# A nanobody against the strand edge and C-terminal segment of SecB

The surface covered by the nanobody had two parts: an exposed strand early in the target's chain, and a C-terminal stretch in which a proline-containing loop led into a short, acidic helix. The target was the preprotein translocase subunit SecB of Coprobacillus cateniformis.

Target sequence: MLEYTIQDHEVIRNQFEVNQNNEHVNENLELDISGEIAVPTYDNNSNDIQVNIILTLGNDETRFKFLIETVTIISLLNQVSDIEQNCSDIAIQKTIETSNQILKIYNFNDITIPLPETASEIFES

Starting nanobody sequence: QVQLQESGGGLVQAGGSLRLSCAASGSISSILLWDWDRQAPGKQRELVATIYRRGGTEYADSVKGRFTISRDNAKNTVYLQMNSLKPEDTAVYYCNAFVKPSPGKFVIYWGQGTQVTVSS

Predicted structure:
Amino acid sequence: MLEYTIQDHEVIRNQFEVNQNNEHVNENLELDISGEIAVPTYDNNSNDIQVNIILTLGNDETRFKFLIETVTIISLLNQVSDIEQNCSDIAIQKTIETSNQILKIYNFNDITIPLPETASEIFES
Amino acid sequence: QVQLQESGGGLVQAGGSLRLSCAASGSISSILLWDWDRQAPGKQRELVATIYRRGGTEYADSVKGRFTISRDNAKNTVYLQMNSLKPEDTAVYYCNAFVKPSPGKFVIYWGQGTQVTVSS
């Protein structure tokens, strides 16, 4: 059983543009998720794992375009064998949750980014 | 491109049942999950049910025990079995498919919606 705490979750970039041209917009939304993970080194004084996620949704042809970049700091409370996958899952879930809150703020209540079951589904070919 | 088409909506009396279907056509690569949402007039859209690629399901509390999501991968079709229907289930029901054409990229497809009306 994975046990962890989220020490910090911070939005370091947030760019949201509503498309004011309301004719013939593409209703299909492209979602792109990327990121990188920094695992603590022996001399770093920190056992926290940092995950940076960049998420984009939509483009100039859709109802809006949205970019968010987050930093999530995770403390693992037990030993796990697959730190990168587990921490990526946590950070992506938090980033999607934050993104869905931002969508509600902009009144795009009919759009919810789903949570994948695992991060491996996002990045496997 | 993928197109989603819902069917199976209609008028039913309270306590009745309906089965919604949503078929995907076009060039379909990898569907990670299907959602059913609904929207009643004047209300926000509500997630009703999700089925994941590996078969896991999740339901809104308001429909647990009454609704069942299922799928037929050979037909690229998702279903929503709605039992014990109540007037508050009246809404337009939408299917959504989340498709992954390449690593890290997704496309969200929406159906056109099908009306479900539950009379008392």

All structures and binding outcomes described here were computed, and none was measured. Residues were numbered sequentially along each chain, without an antibody numbering scheme. Each candidate was made from the best design so far, called the baseline, and compared with it.

In the starting model, the binder's CDR3 formed backbone hydrogen bonds with target strand residues L29, L31 and I33 and also reached the helix. CDR1 and CDR2 met the stretch from target P114 to E124, while the framework touched the target's loops.

## CDR3 and CDR1 against the loops and helix

The first candidate changed Y to W at position 109, where the CDR3 tyrosine rested against target N28. With this substitution, the modelled complex seemed more loosely bound, and the tyrosine was kept. No reliable pose emerged, so it could only be surmised that the larger indole fitted poorly beside this loop.

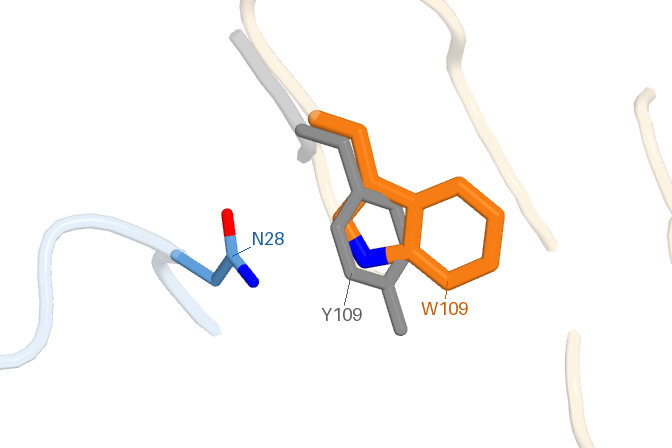
Y to W at binder position 109 is shown beside target N28, with the old side chain in gray, the new one in orange and the target in blue. Only one of the repeated predictions is pictured each time, with dashes for its possible hydrogen bonds; some don't hold up in repeat predictions, and the text doesn't count them.

The next substitution was F to I at position 98 of CDR3, whose ring lay against target P114. In terms of predicted binding, it was a large step backward from the baseline. The binder could not be placed with confidence. Isoleucine branches immediately next to the backbone, and that shape may have crowded its neighbours while covering the proline poorly.

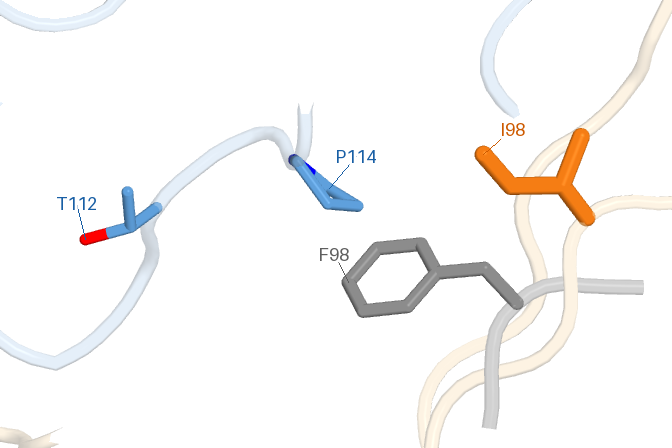
F to I at binder position 98 is shown with target T112 and P114.

Another candidate changed K to Y at position 100. This CDR3 lysine hydrogen-bonded to the backbone of target E121 and E124 and lay along E121 and I122. The variant's predicted engagement with the target faded, and no dependable pose was found. A flexible, positively charged side chain suits the free carbonyls at the end of a helix, and tyrosine probably could not fill that role.

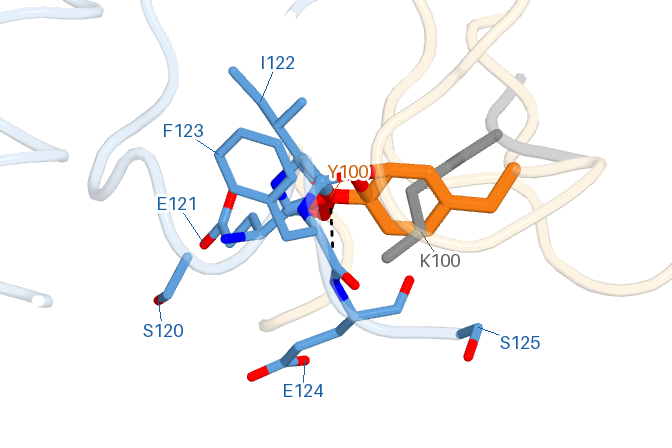
K to Y at binder position 100 is shown with target residues S120 through S125.

In CDR1, L to F at position 33 replaced another side chain in contact with target P114. Recognition of the target was predicted to deteriorate sharply. No trustworthy pose was available to explain this, although a rigid ring may have been too bulky next to a proline already contacted by binder F98.

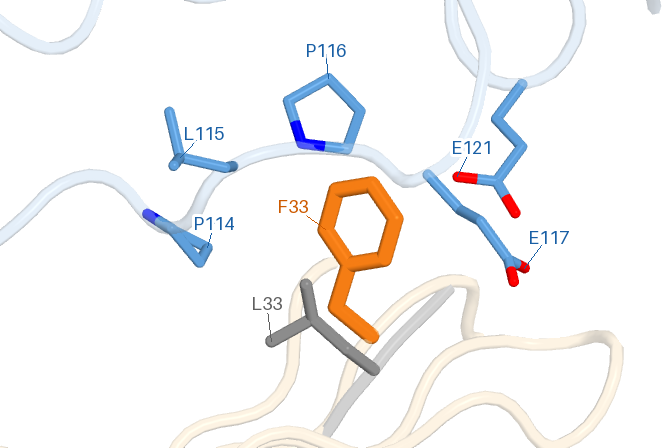
L to F at binder position 33 is shown with target P114, L115, P116, E117 and E121.

F to V at position 98 again removed the binder's ring from target P114. With valine, the computed complex seemed far more loosely bound, and the starting design remained the baseline. The pose was uncertain. Valine shares isoleucine's early branch and is shorter, so it plausibly had a similar difficulty covering the proline.

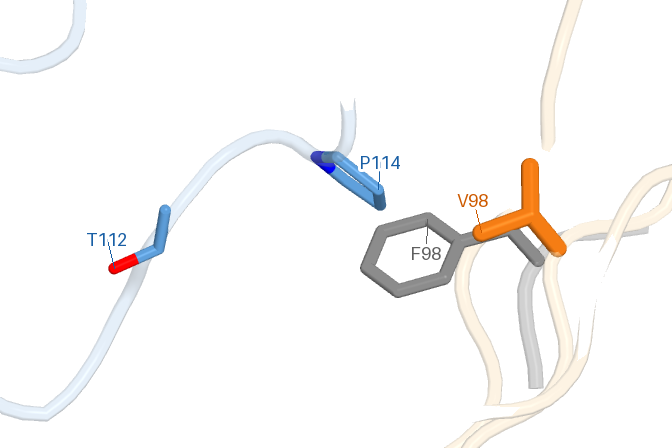
F to V at binder position 98 is shown near target T112 and P114.

## The strand edge and the acidic flank

The next candidate changed F to L at position 106. This CDR3 residue made a backbone hydrogen bond with target L31, and its ring touched target L31, I33 and I122. For predicted binding, the substitution was an improvement over the baseline, and it was carried forward. Leucine preserved the hydrogen bond and the contacts with L31 and I122, giving up the one with I33. A smaller, more flexible hydrophobic group may have settled more easily between strand and helix.

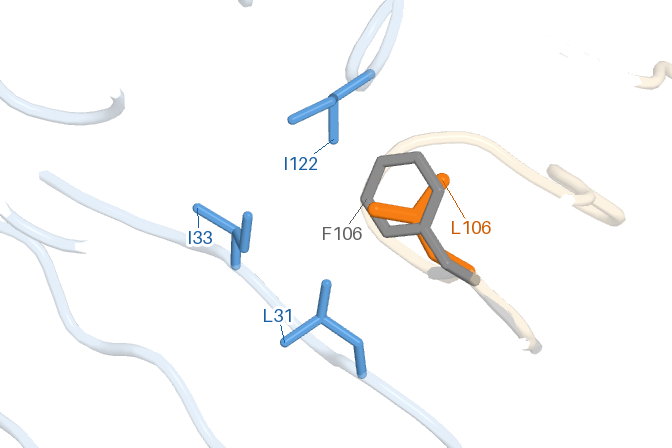
F to L at binder position 106 is shown with target L31, I33 and I122.

In CDR2, G to T at position 56 added a side chain where the binder had only grazed target E117. Modelled engagement with the target intensified, and this candidate became the baseline. The threonine formed a hydrogen bond to E117, and binder F98 gained a contact with target P116. A hydroxyl is a good donor to a carboxylate, so the new bond offered a likely explanation.

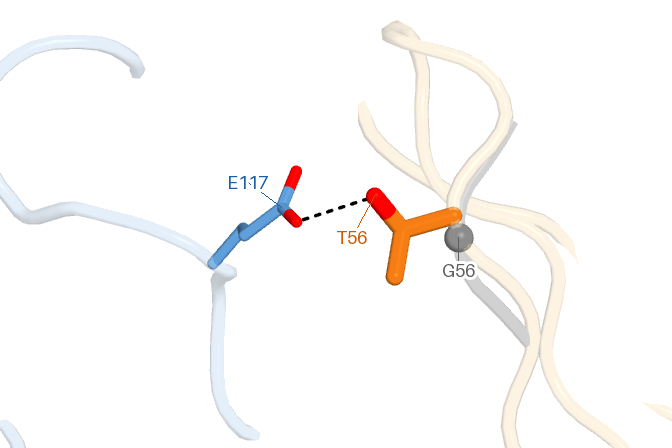
G to T at binder position 56 is shown beside target E117.

K to Y at position 100 was then made on this baseline, in which the lysine still bonded to the backbone of target E121 and E124 and touched I122. Recognition was expected to deteriorate greatly, and the lysine stayed. Once more there was no reliable pose. Losses in both backgrounds supported the inference that the helix end favored lysine's charged tip.

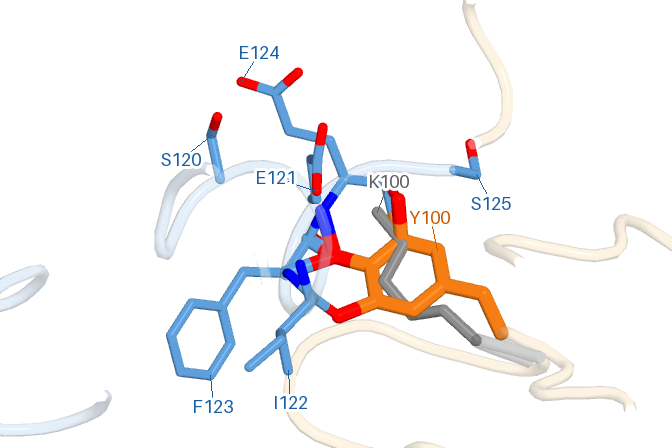
K to Y at binder position 100 is shown against the target stretch from S120 to S125.

L to I at position 32 altered a CDR1 residue that leaned on target E121. With this substitution, the predicted complex seemed less tightly bound, and the baseline was unchanged. Isoleucine only brushed E121. Binder Y52 gained a contact with target P116, but binder F98 lost its own, and binder I108 parted from target P114. In this background, the altered side-chain shape may have disturbed packing along the proline loop.

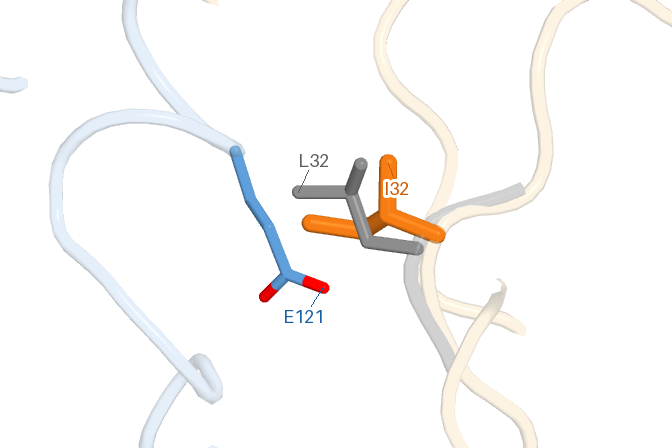
L to I at binder position 32 is shown with target E121.

One candidate combined D to N at position 35, R to V at position 53 and L to P at position 106. In the baseline, binder D35 grazed target P114, binder R53 formed salt bridges with target E121 and E124, and binder L106 bonded to the backbone of target L31 while touching L31 and I122. In terms of computed binding, the combination was a major step backward and was discarded.

Binder N35 had no stable target contact, and V53 scarcely reached target E121. Binder P106 retained the backbone bond and the I122 contact but no longer packed against L31. Binder K100 lost its hold on target E121 and I122, and binder F98 shifted from target P116 to I122. A new salt bridge from binder R54 to E121 and a contact from binder K105 to target D32 apparently did not compensate. Lost charge pairing and a proline in a paired strand were both plausible causes, and their effects could not be separated.

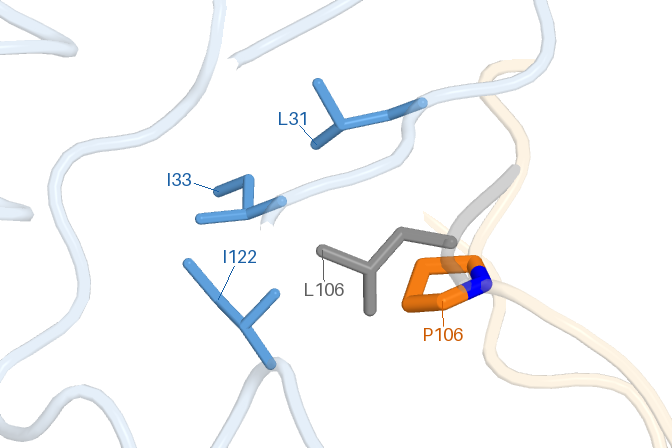
L to P at binder position 106 is shown with target L31, I33 and I122.

Y to H at position 52 changed the CDR2 ring that rested on target E117. The variant's predicted engagement weakened, so tyrosine was retained. Histidine touched both P116 and E117, but binder R53 lost its salt bridge to target E121, and binder F98 lost contact with target L31 and P116. These indirect losses probably outweighed the local gain.

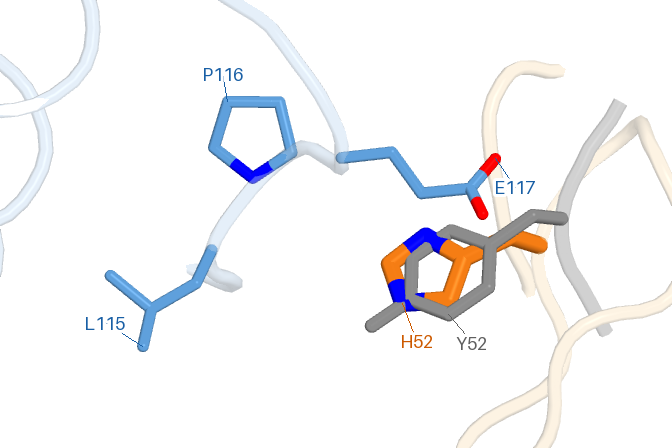
Y to H at binder position 52 is shown with target L115, P116 and E117.

## The CDR3 turn between strand and helix

G to M at position 104 altered a binder residue whose backbone hydrogen-bonded to those of target I33 and I122, linking both parts of the site. Recognition of the target was predicted to deteriorate severely. The model did not settle on a credible pose. Glycine can adopt backbone angles unfavorable to other residues, and this turn may have needed that freedom or lacked room for a side chain.

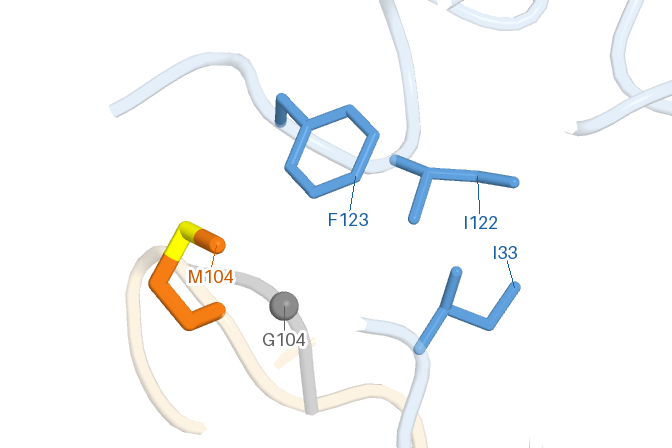
G to M at binder position 104 is shown with target I33, I122 and F123.

The following candidate carried L to R at position 32, L to W at position 106 and V to Y at position 107. Binder L32 had touched target E121, binder L106 had bonded to target L31 and packed against L31 and I122, and binder V107 had skimmed target N28, L29 and E30. With these substitutions, the modelled complex seemed much more loosely bound, and none was kept. No dependable pose remained. Tryptophan may have overfilled a site where leucine had outperformed phenylalanine, but either of the other substitutions could have contributed.

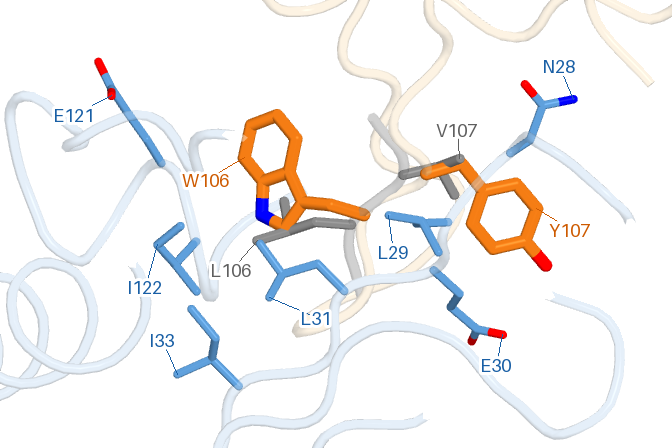
L to W at binder position 106 and V to Y at position 107 are shown with target N28 through L31, I33, E121 and I122.

G to P at position 104 again replaced the glycine that bridged the backbones of target I33 and I122. For predicted binding, this was a large step back from the baseline. Proline made no lasting target contact, binder P103 left target F123, and binder K105 lost a salt bridge to target D32. New contacts arose elsewhere, including a bond from binder K100 to the I122 backbone. Proline lacks an amide hydrogen and restricts the backbone, and together with the methionine result this suggested that the turn depended on glycine.

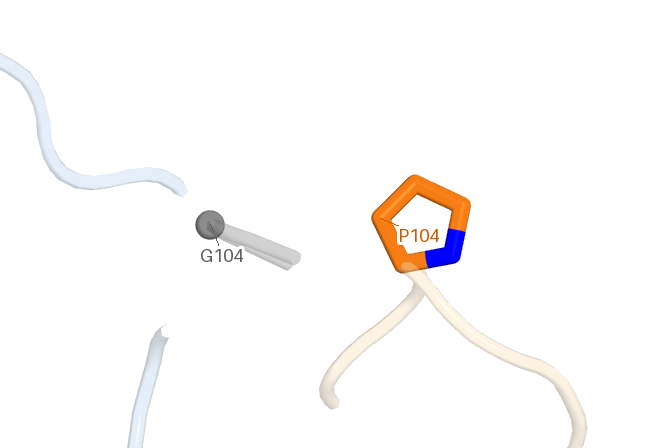
G to P at binder position 104 is shown with the old binder laid onto the new pose and no target residue near enough to draw.

## The proline loop and its surroundings

F to L at position 98 replaced a ring that, in this baseline, touched target L31, P114 and P116. The variant's computed engagement intensified, and it became the baseline. Leucine kept only the P114 contact, while binder R53 gained packing against target E121, so the contacts alone did not clearly explain the gain. Like phenylalanine, leucine branches one carbon farther from the backbone than isoleucine or valine. Although those residues had been tried on an earlier baseline, the series suggested that shape mattered more than aromaticity.

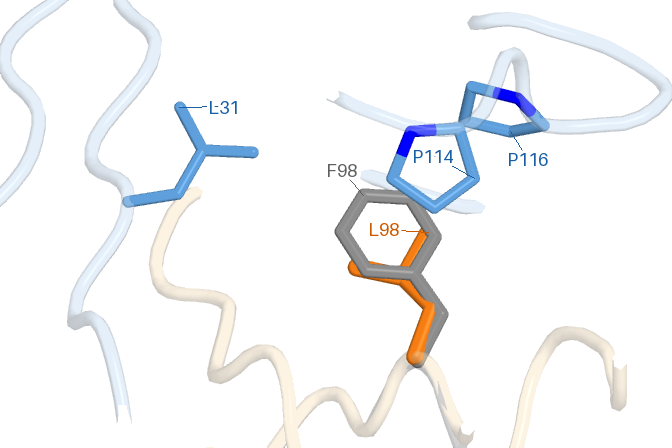
F to L at binder position 98 is shown with target L31, P114 and P116.

Another candidate joined L to I at position 32, W to T at position 34 and E to R at position 58. Binder L32 lay against target E121, whereas W34 and E58 had no persistent target contact. Recognition was predicted to improve, and all three substitutions were kept.

Binder I32 maintained the E121 contact, T34 still made no steady contact, and R58 just reached target L115. In the binder's framework, Q44 gained contacts with target K104 and N109, and R45 formed a backbone hydrogen bond with N109. Binder R53 lost its packing on target E121 and its salt bridge to E124. The charge reversal may have suited the acidic target, or the binder may have shifted to seat its framework more closely. No single substitution could be credited, and I32 alone had been unfavorable on an earlier baseline.

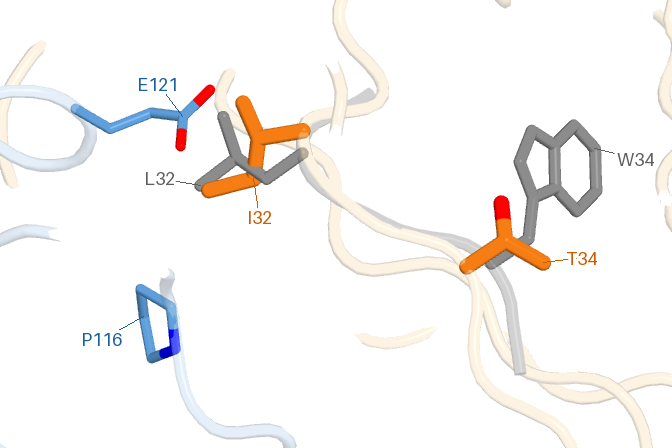
L to I at binder position 32 and W to T at position 34 are shown with target P116 and E121.

## The interface as a whole

This last candidate was the best overall, with a confidently modelled interface and far better predicted binding than the start. Its new residues were I32, T34, T56, R58, L98 and L106.

Final nanobody sequence: QVQLQESGGGLVQAGGSLRLSCAASGSISSIILTDWDRQAPGKQRELVATIYRRGTTRYADSVKGRFTISRDNAKNTVYLQMNSLKPEDTAVYYCNALVKPSPGKLVIYWGQGTQVTVSS

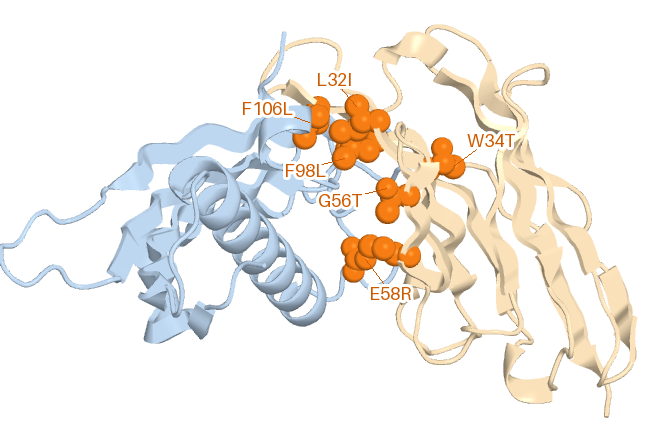
The final complex is shown with the target in pale blue, the binder in pale orange and the side chains that differ from the start as orange spheres.

The predictions favored a CDR3 that paired its backbone with the target strand through binder positions 104, 106 and 108. Within that loop they favored glycine at 104, a moderately sized hydrophobic leucine at 106 between target L31 and I122, lysine at 100 against the helix end, and tyrosine over tryptophan at 109. The target's proline loop was best served by leucines at binder positions 33 and 98, and target E117 by tyrosine at 52 and a hydrogen-bonding threonine at 56. Binder framework residues Q39, Q44, R45 and W110 extended the interface, though none was varied.

The predictions disfavored early-branching side chains at binder position 98, the aromatic replacements tried at 33 and 100, histidine at 52 and loss of the glycine at 104. Proline or tryptophan at 106 and removal of the arginine at 53 were also suspect, but they appeared only in combinations, as did the retained T34 and R58.